Q: A lone tryptophan stands out in the binding site of this target, a DUF4157 domain-containing protein from Rhodobacterales.

The target sequence is: MRLALVLLALTSVAACTRPLTPAEMALVAPLHGPTLDTAAARITRAPGVGLFPITFDARPRTTCRERIVPPMTGRITAPTAGIVLFNRLFVSTPAHLPDYAAPFGPDQRLDLPAAMFLVHELTHVWQWQNRDLTGYHPARAFGEQVAMDDPYLFDANTSAPFLSHGYEVQASLVEEYLCCASLDPNGARTDRLKQLLREVMPVAEPEAFARPVWVPHEDDLPNICN

The starting nanobody is: EVQLVESGGGVVQPGGSLRLSCAASGFRIKLGNMYWYRQAAGIERELIASIKNDGTIDYVKSVKGRFTISRDNSENTMYLQMNSLRAEDTGLYYCAKGPVPFYGGLLISRDEPDYWGQGTLVTVSS

In silico complex, binder last:
Amino acid sequence: MRLALVLLALTSVAACTRPLTPAEMALVAPLHGPTLDTAAARITRAPGVGLFPITFDARPRTTCRERIVPPMTGRITAPTAGIVLFNRLFVSTPAHLPDYAAPFGPDQRLDLPAAMFLVHELTHVWQWQNRDLTGYHPARAFGEQVAMDDPYLFDANTSAPFLSHGYEVQASLVEEYLCCASLDPNGARTDRLKQLLREVMPVAEPEAFARPVWVPHEDDLPNICN
Amino acid sequence: EVQLVESGGGVVQPGGSLRLSCAASGFRIKLGNMYWYRQAAGIERELIASIKNDGTIDYVKSVKGRFTISRDNSENTMYLQMNSLRAEDTGLYYCAKGPVPFYGGLLISRDEPDYWGQGTLVTVSS
């Protein structure tokens, strides 16, 4: 079993590994800035990712992340789209894109959910690269996963220090700022997230995120980041 | 805004062929599950072909071997090549999409469509 899993991972890495694209680097530059070494990051299509789905209760629609997708109810079972090991993002075949940040369609819009996915996962790369600051190591990451019912659930209005949050909440806060800065640049939550993230990374003012974006659910956009 | 626009329907003789197109806008067709449905007069809309975001293709038995679903991600368009058409293939053909897979590091894949096209009419008559 262990040898077969190692052999599967090795063949997947050799077949489908790429560096970040220029658009992907430009996406994260106004977030992590020089605190993330993007040249070291790699994206690998790995067919084994997502074989083990997770189940969670539908989350409150209080965040930008929840409000840009159609409402969910009850229990949800979904495969993970990616996992991060060190500087490498492993993505499932259905989740693999050649560029998560390239504009698409006649309106040349950013796919905001896809961009938020990349930002979330690259924040895990950032946590590894900055482990003297973040305290990242395998035992802490494992402990977080087994101790929490939903490690991705977070209070978008938190005033607690950034580093006091779990690793998945830290990544969720960064993607929430991308979402809020893109859709509600003058929102009160947008400003709070900016200040919170600036404890640890040099996030840009919301104007740096002014561009056409696409979201799958447009009915809940007004004041999405109050 | 998500839009799906079908085209390519028409009148054809039994044994003939048609190629339906579904032009998508407002989302990347690769990210979703895509479907063809048909509705004959007076009956429920039925799923006839699907192409999932992982590339998996399925057909109902009545069209398997005669119909081919495909997509062109660079043109953001899905196709249905219909060969060896029969009178029972007459109906209104809809394309549909499933939900976007990205959500907080997860793939959200639901089999129920969330957007539908207006439909294109196919008539097979002698």

How should I read the results?

A: Structures and binding outcomes alike come from computation, not measurement. Numbering runs sequentially along each chain, without an antibody scheme.

Q: What does aspartate 114 to lysine do in the binder's CDR3 loop?

A: It is predicted to strengthen binding and gives us the current lead. Asp114 only grazes target Pro70, whereas Lys114 lies against target Phe104 and Trp214 and forms a salt bridge with Asp111. A long, positive side chain plausibly suits this aromatic and acidic patch.

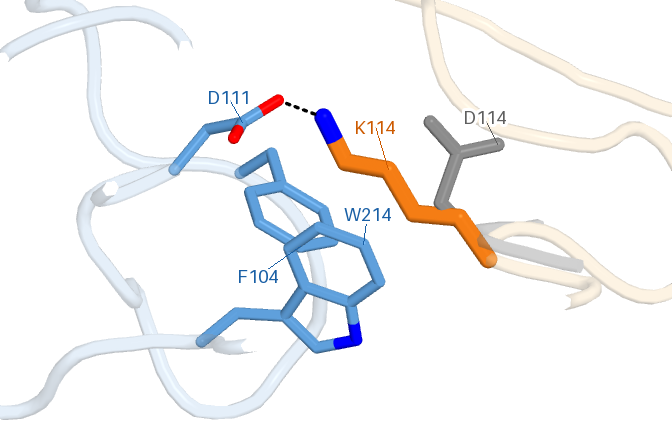
Aspartate 114 to lysine, with the old side chain gray, the new one orange, and target Phe104, Asp111 and Trp214 blue. Dashes in these pictures mark polar contacts in a single prediction; the text follows the consensus of the predictions, so the two can differ.

Q: And next door, tyrosine 115 to glutamine?

A: Predicted binding is much weaker, so tyrosine stays. Its ring rests on target Phe104, and losing that aromatic contact may be the cost, though the variant cannot be placed reliably.

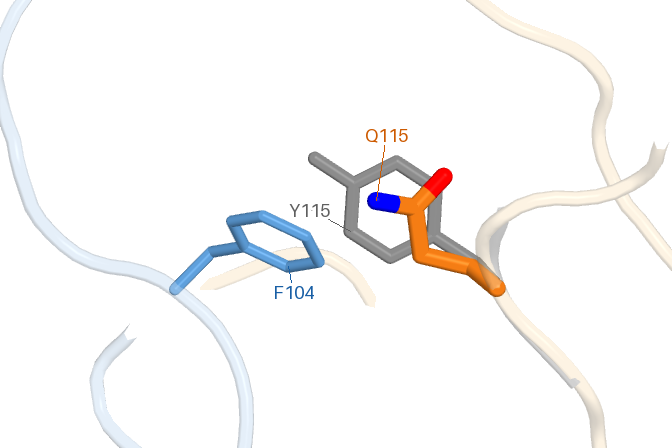
Tyrosine 115 to glutamine, beside target Phe104.

Q: What about tyrosine 103 to glutamine with glycine 104 to glutamate, in mid-CDR3?

A: The pair is computed to be highly unfavorable and is dropped. Binder Tyr103 contacts target Phe56, Val69 and Met72 and hydrogen-bonds to Arg59 and Glu66, while binder Gly104 brushes target Arg65, Phe117 and Glu175. The variant has no dependable pose, so the lost ring and a crowded new charge are only possible explanations.

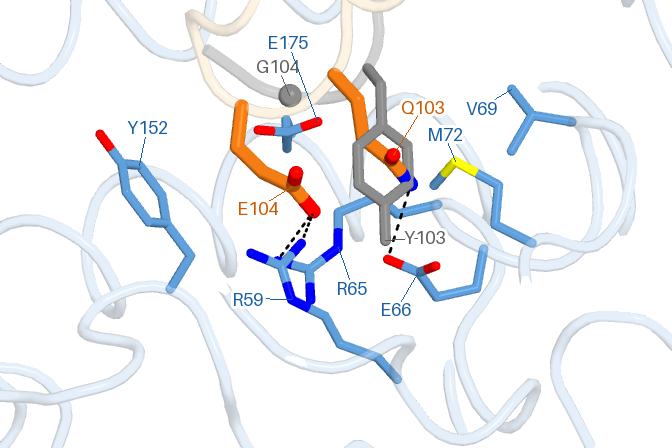
Tyrosine 103 to glutamine and glycine 104 to glutamate, near target Arg59, Arg65, Glu66 and Glu175.

Q: How does phenylalanine 102 to methionine fare with lysine 114 to tyrosine?

A: This is a far poorer predicted binder, and the current lead stands. Binder Phe102 nestles among target Ala81, Ala95, Leu97, Tyr100, Pro113, Ala114 and Phe117. The step removes both that ring and the charge that pairs with target Asp111. Either loss could matter, and the new contacts are too uncertain to describe.

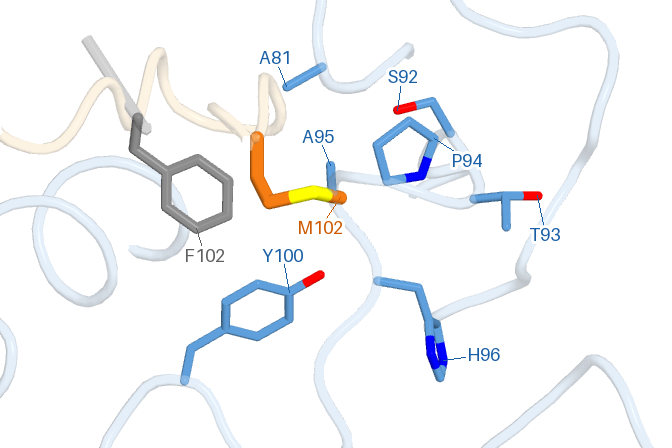
Phenylalanine 102 to methionine, among target Ala81, Ala95 and Tyr100.

Q: Suppose we combine asparagine 53 to tryptophan, in CDR2, with lysine 114 to tryptophan?

A: That is predicted to weaken binding, so neither is kept. The binder shifts, and its residue 53 trades a light touch on target Pro94 for packing against Pro79. Trp114 merely skims target Pro216, giving up the lysine's packing and salt bridge, which may outweigh the gain.

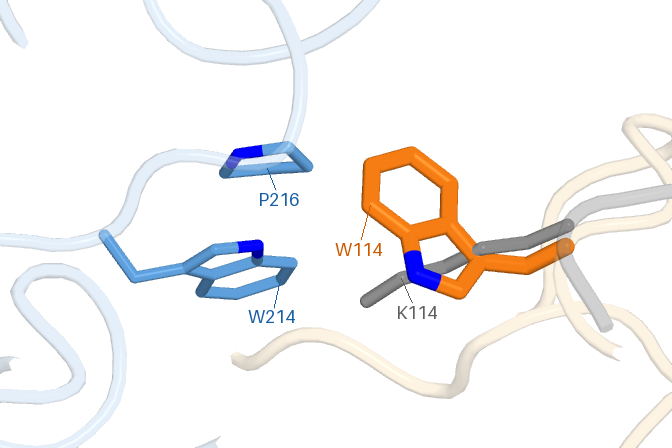
Lysine 114 to tryptophan, near target Trp214 and Pro216.

Q: What comes of proline 101 to phenylalanine and arginine 110 to tryptophan, both in CDR3?

A: They are computed to be favorable together and join the current lead. Pro101 has no consistent contact, but Phe101 meets target Val69, Pro70, Met72 and Pro216. Trp110 covers target Pro70, Pro71 and Met72, where arginine reaches only Pro70. Broad rings probably suit this nonpolar loop. The pose also moves, adding hydrogen bonds from binder Arg28 and Lys114 to the target backbone.

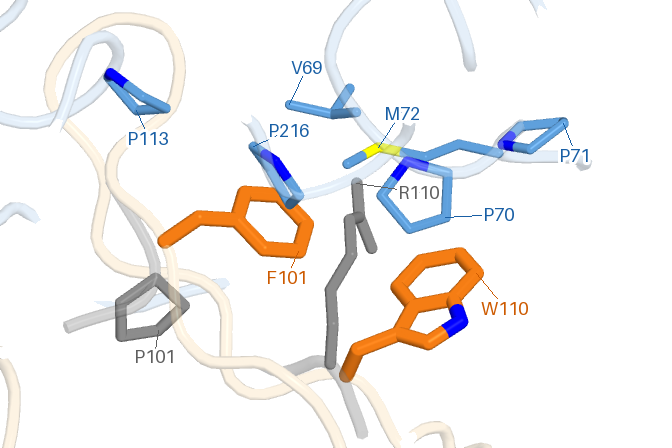
Proline 101 to phenylalanine and arginine 110 to tryptophan, with target Val69, Pro70, Pro71, Met72 and Pro216.

Q: And phenylalanine 102 to valine with leucine 106 to methionine, in the same loop?

A: The step is predicted to be very damaging and is discarded. Val102 retains only target Ala81 and Phe117 from the ring's pocket, while Met106 keeps leucine's contacts with target Ile54, Phe56 and Ala78. An underfilled pocket is the likelier cause.

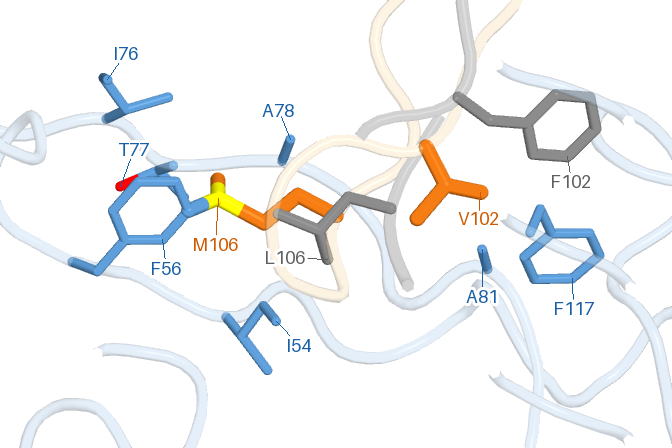
Phenylalanine 102 to valine and leucine 106 to methionine, with target Ile54, Phe56, Ala81 and Phe117.

Q: Over in CDR1, what about glycine 26 to alanine with isoleucine 29 to arginine?

A: Predicted binding is stronger, and both carry forward. Ile29 hardly reaches target Pro94 and Leu97, whereas Arg29 lies along Leu97 and forms a salt bridge with Asp111. Ala26 loses glycine's faint contact with target Phe104, and binder Lys114 gains a salt bridge to target Glu218. Charge pairing may explain the gain, though neither mutation is isolated.

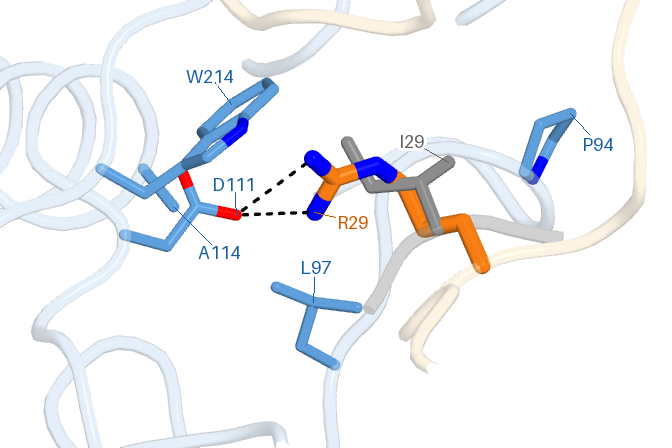
Isoleucine 29 to arginine, near target Pro94, Leu97 and Asp111.

Q: Back in CDR3, how do tyrosine 103 to isoleucine and tryptophan 110 to proline compare?

A: They make a poorer predicted binder than the current lead, which stays. Ile103 still touches target Arg65 and Glu66 but lacks tyrosine's hydrogen bonds and nonpolar partners. Pro110 lets go of target Pro70, Pro71 and Met72. Reduced coverage of that loop is a plausible reason.

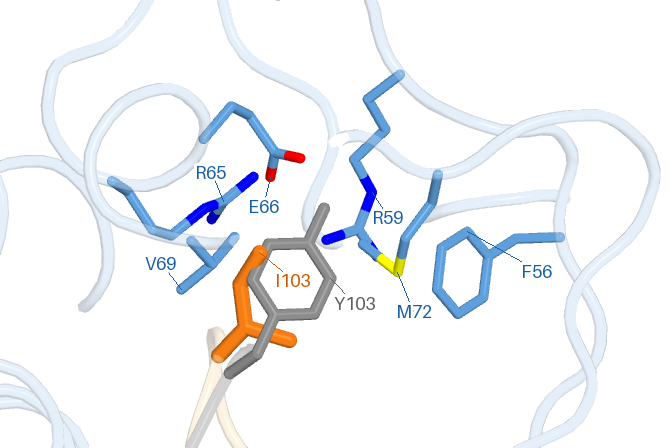
Tyrosine 103 to isoleucine, with target Phe56, Arg65, Glu66 and Met72.

Q: What follows from arginine 28 to tyrosine in CDR1, plus valine 100 to glycine in CDR3?

A: The combination is computed to be strongly unfavorable and is not kept. Binder Arg28 hydrogen-bonds to the backbone of target Asp99, leans on Phe104 and pairs with Asp111, while Tyr28 finds no lasting partner. Binder residue 100 only grazes target Trp214 either way. That points toward the arginine, although glycine could also loosen CDR3.

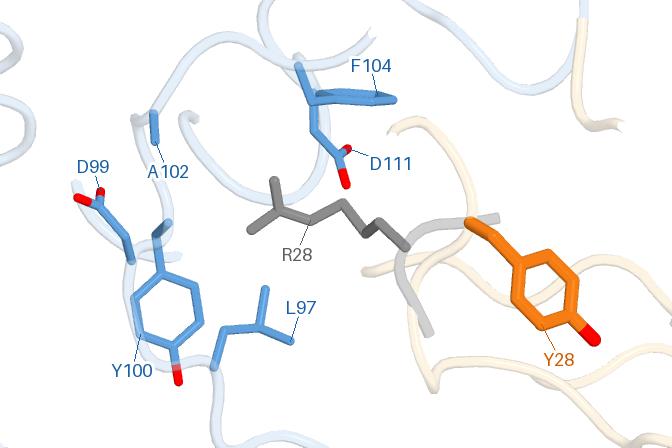
Arginine 28 to tyrosine, near target Asp99, Phe104 and Asp111.

Q: And tyrosine 103 to tryptophan with leucine 106 to methionine?

A: Predicted binding is about the same, so the current lead remains. Trp103 keeps tyrosine's neighbors and adds target Ile76, but loses the hydrogen bond to Arg59. Met106 again matches leucine's contacts, which supports blaming Val102 in the earlier pairing.

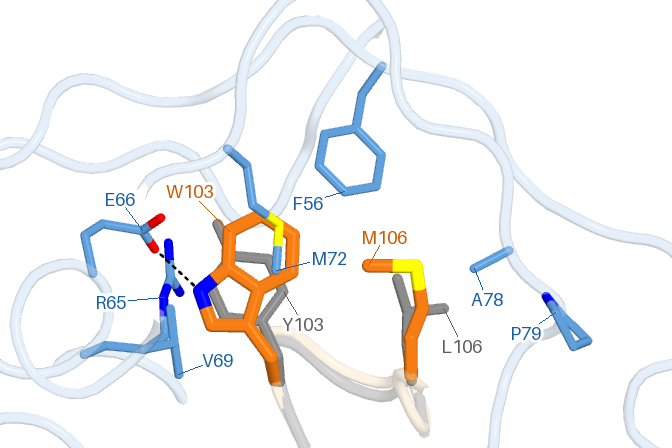
Tyrosine 103 to tryptophan and leucine 106 to methionine, with target Phe56, Glu66, Met72 and Ala78.

Q: What about alanine 26 to valine in CDR1, with glycine 105 to tyrosine in CDR3?

A: They are predicted to be tolerated, without an advantage, and are left behind. Binder residue 26 still has no stable contact. Tyr105 preserves the backbone hydrogen bond with target Ala81 and adds packing against Ile54, Thr80 and Tyr152. The contacts do not explain why this brings no gain.

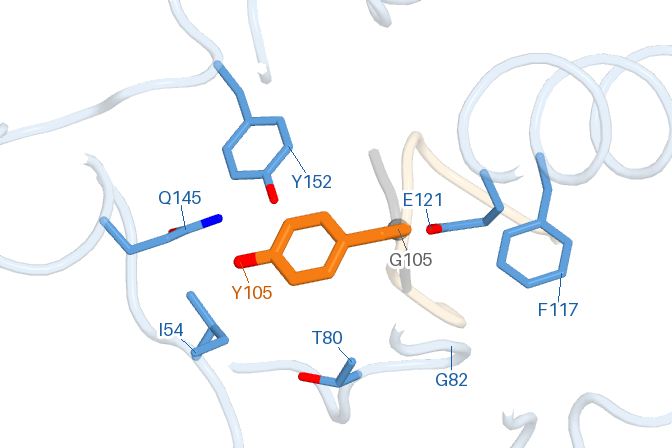
Glycine 105 to tyrosine, among target Ile54, Thr80 and Tyr152.

Q: How does CDR3 take proline 99 to glutamate with tyrosine 103 to phenylalanine?

A: Predicted binding is essentially unchanged, and the current lead holds. Glu99 rests against target Trp214, where proline only brushes Pro216. Phe103 keeps the ring contacts without the hydrogen bonds, and binder Lys114 loses its bridge to target Glu218. Those polar links seem dispensable, unless the new contact compensates.

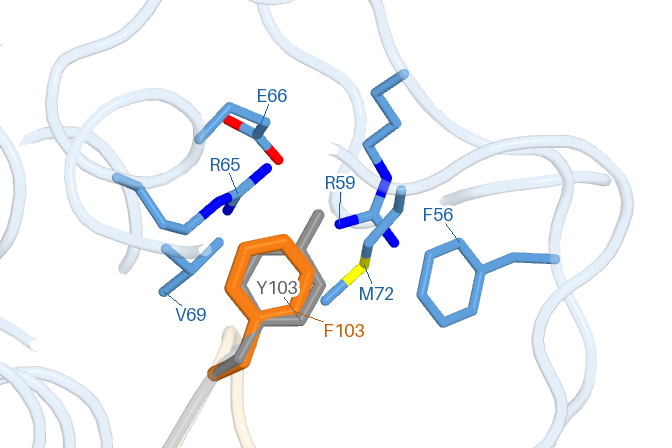
Tyrosine 103 to phenylalanine, with target Phe56, Arg59 and Glu66.

Q: And tyrosine 103 to asparagine with glycine 104 to alanine?

A: This is computed to be about neutral and is not adopted. Asn103 retains target Val69 and Met72 and hydrogen-bonds to the backbone of Arg65. Ala104 firms up glycine's light contacts with target Arg65 and Tyr152. A ring at binder position 103 therefore appears optional, at least beside alanine.

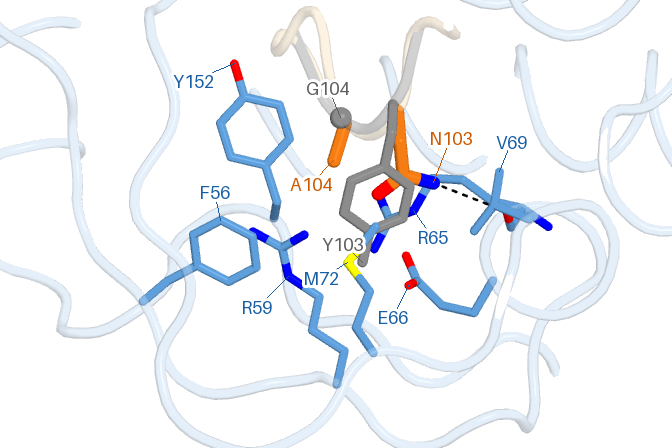
Tyrosine 103 to asparagine and glycine 104 to alanine, with target Arg65, Val69, Met72 and Tyr152.

Q: Which design comes out best overall?

A: The one carrying Ala26, Arg29, Phe101, Trp110 and Lys114. It is a far better predicted binder than the start, with moderate confidence in its modeled interface.

Its sequence is: EVQLVESGGGVVQPGGSLRLSCAASAFRRKLGNMYWYRQAAGIERELIASIKNDGTIDYVKSVKGRFTISRDNSENTMYLQMNSLRAEDTGLYYCAKGPVFFYGGLLISWDEPKYWGQGTLVTVSS

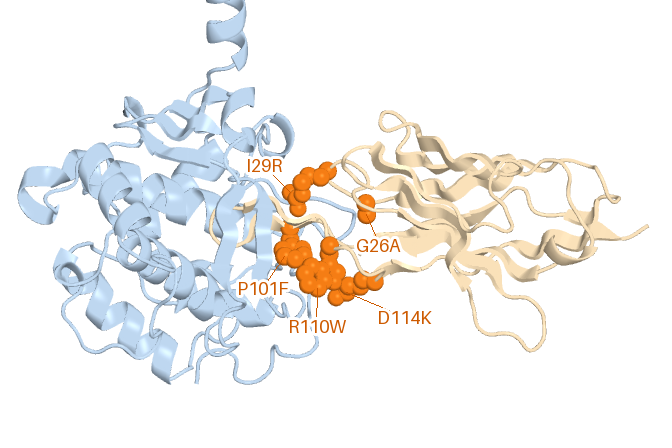
The whole final complex, with the target pale blue, the binder pale orange and the changed side chains as orange spheres.

Q: So what does this target want from a binder?

A: The predictions favor a hydrophobic CDR3 supported by positive charges. Binder Phe102 fills the pocket around target Leu97 and Phe117, aromatic rings at binder 101 and 110 cover the target's Pro70 loop, and leucine or methionine at binder 106 meets target Ile54 and Phe56. Arginines at binder 28 and 29 pair with target Asp111, and lysine is preferred at binder 114.

Binder position 103 is more permissive, with every tolerated version still reaching target Val69 and Met72. The predictions argue against swapping binder Tyr115 for glutamine. Less certainly, because the mutations come in pairs, they also disfavor stripping the binder of its rings at 102 or 110, removing its charges at 28 or 114, or placing glutamate at 104.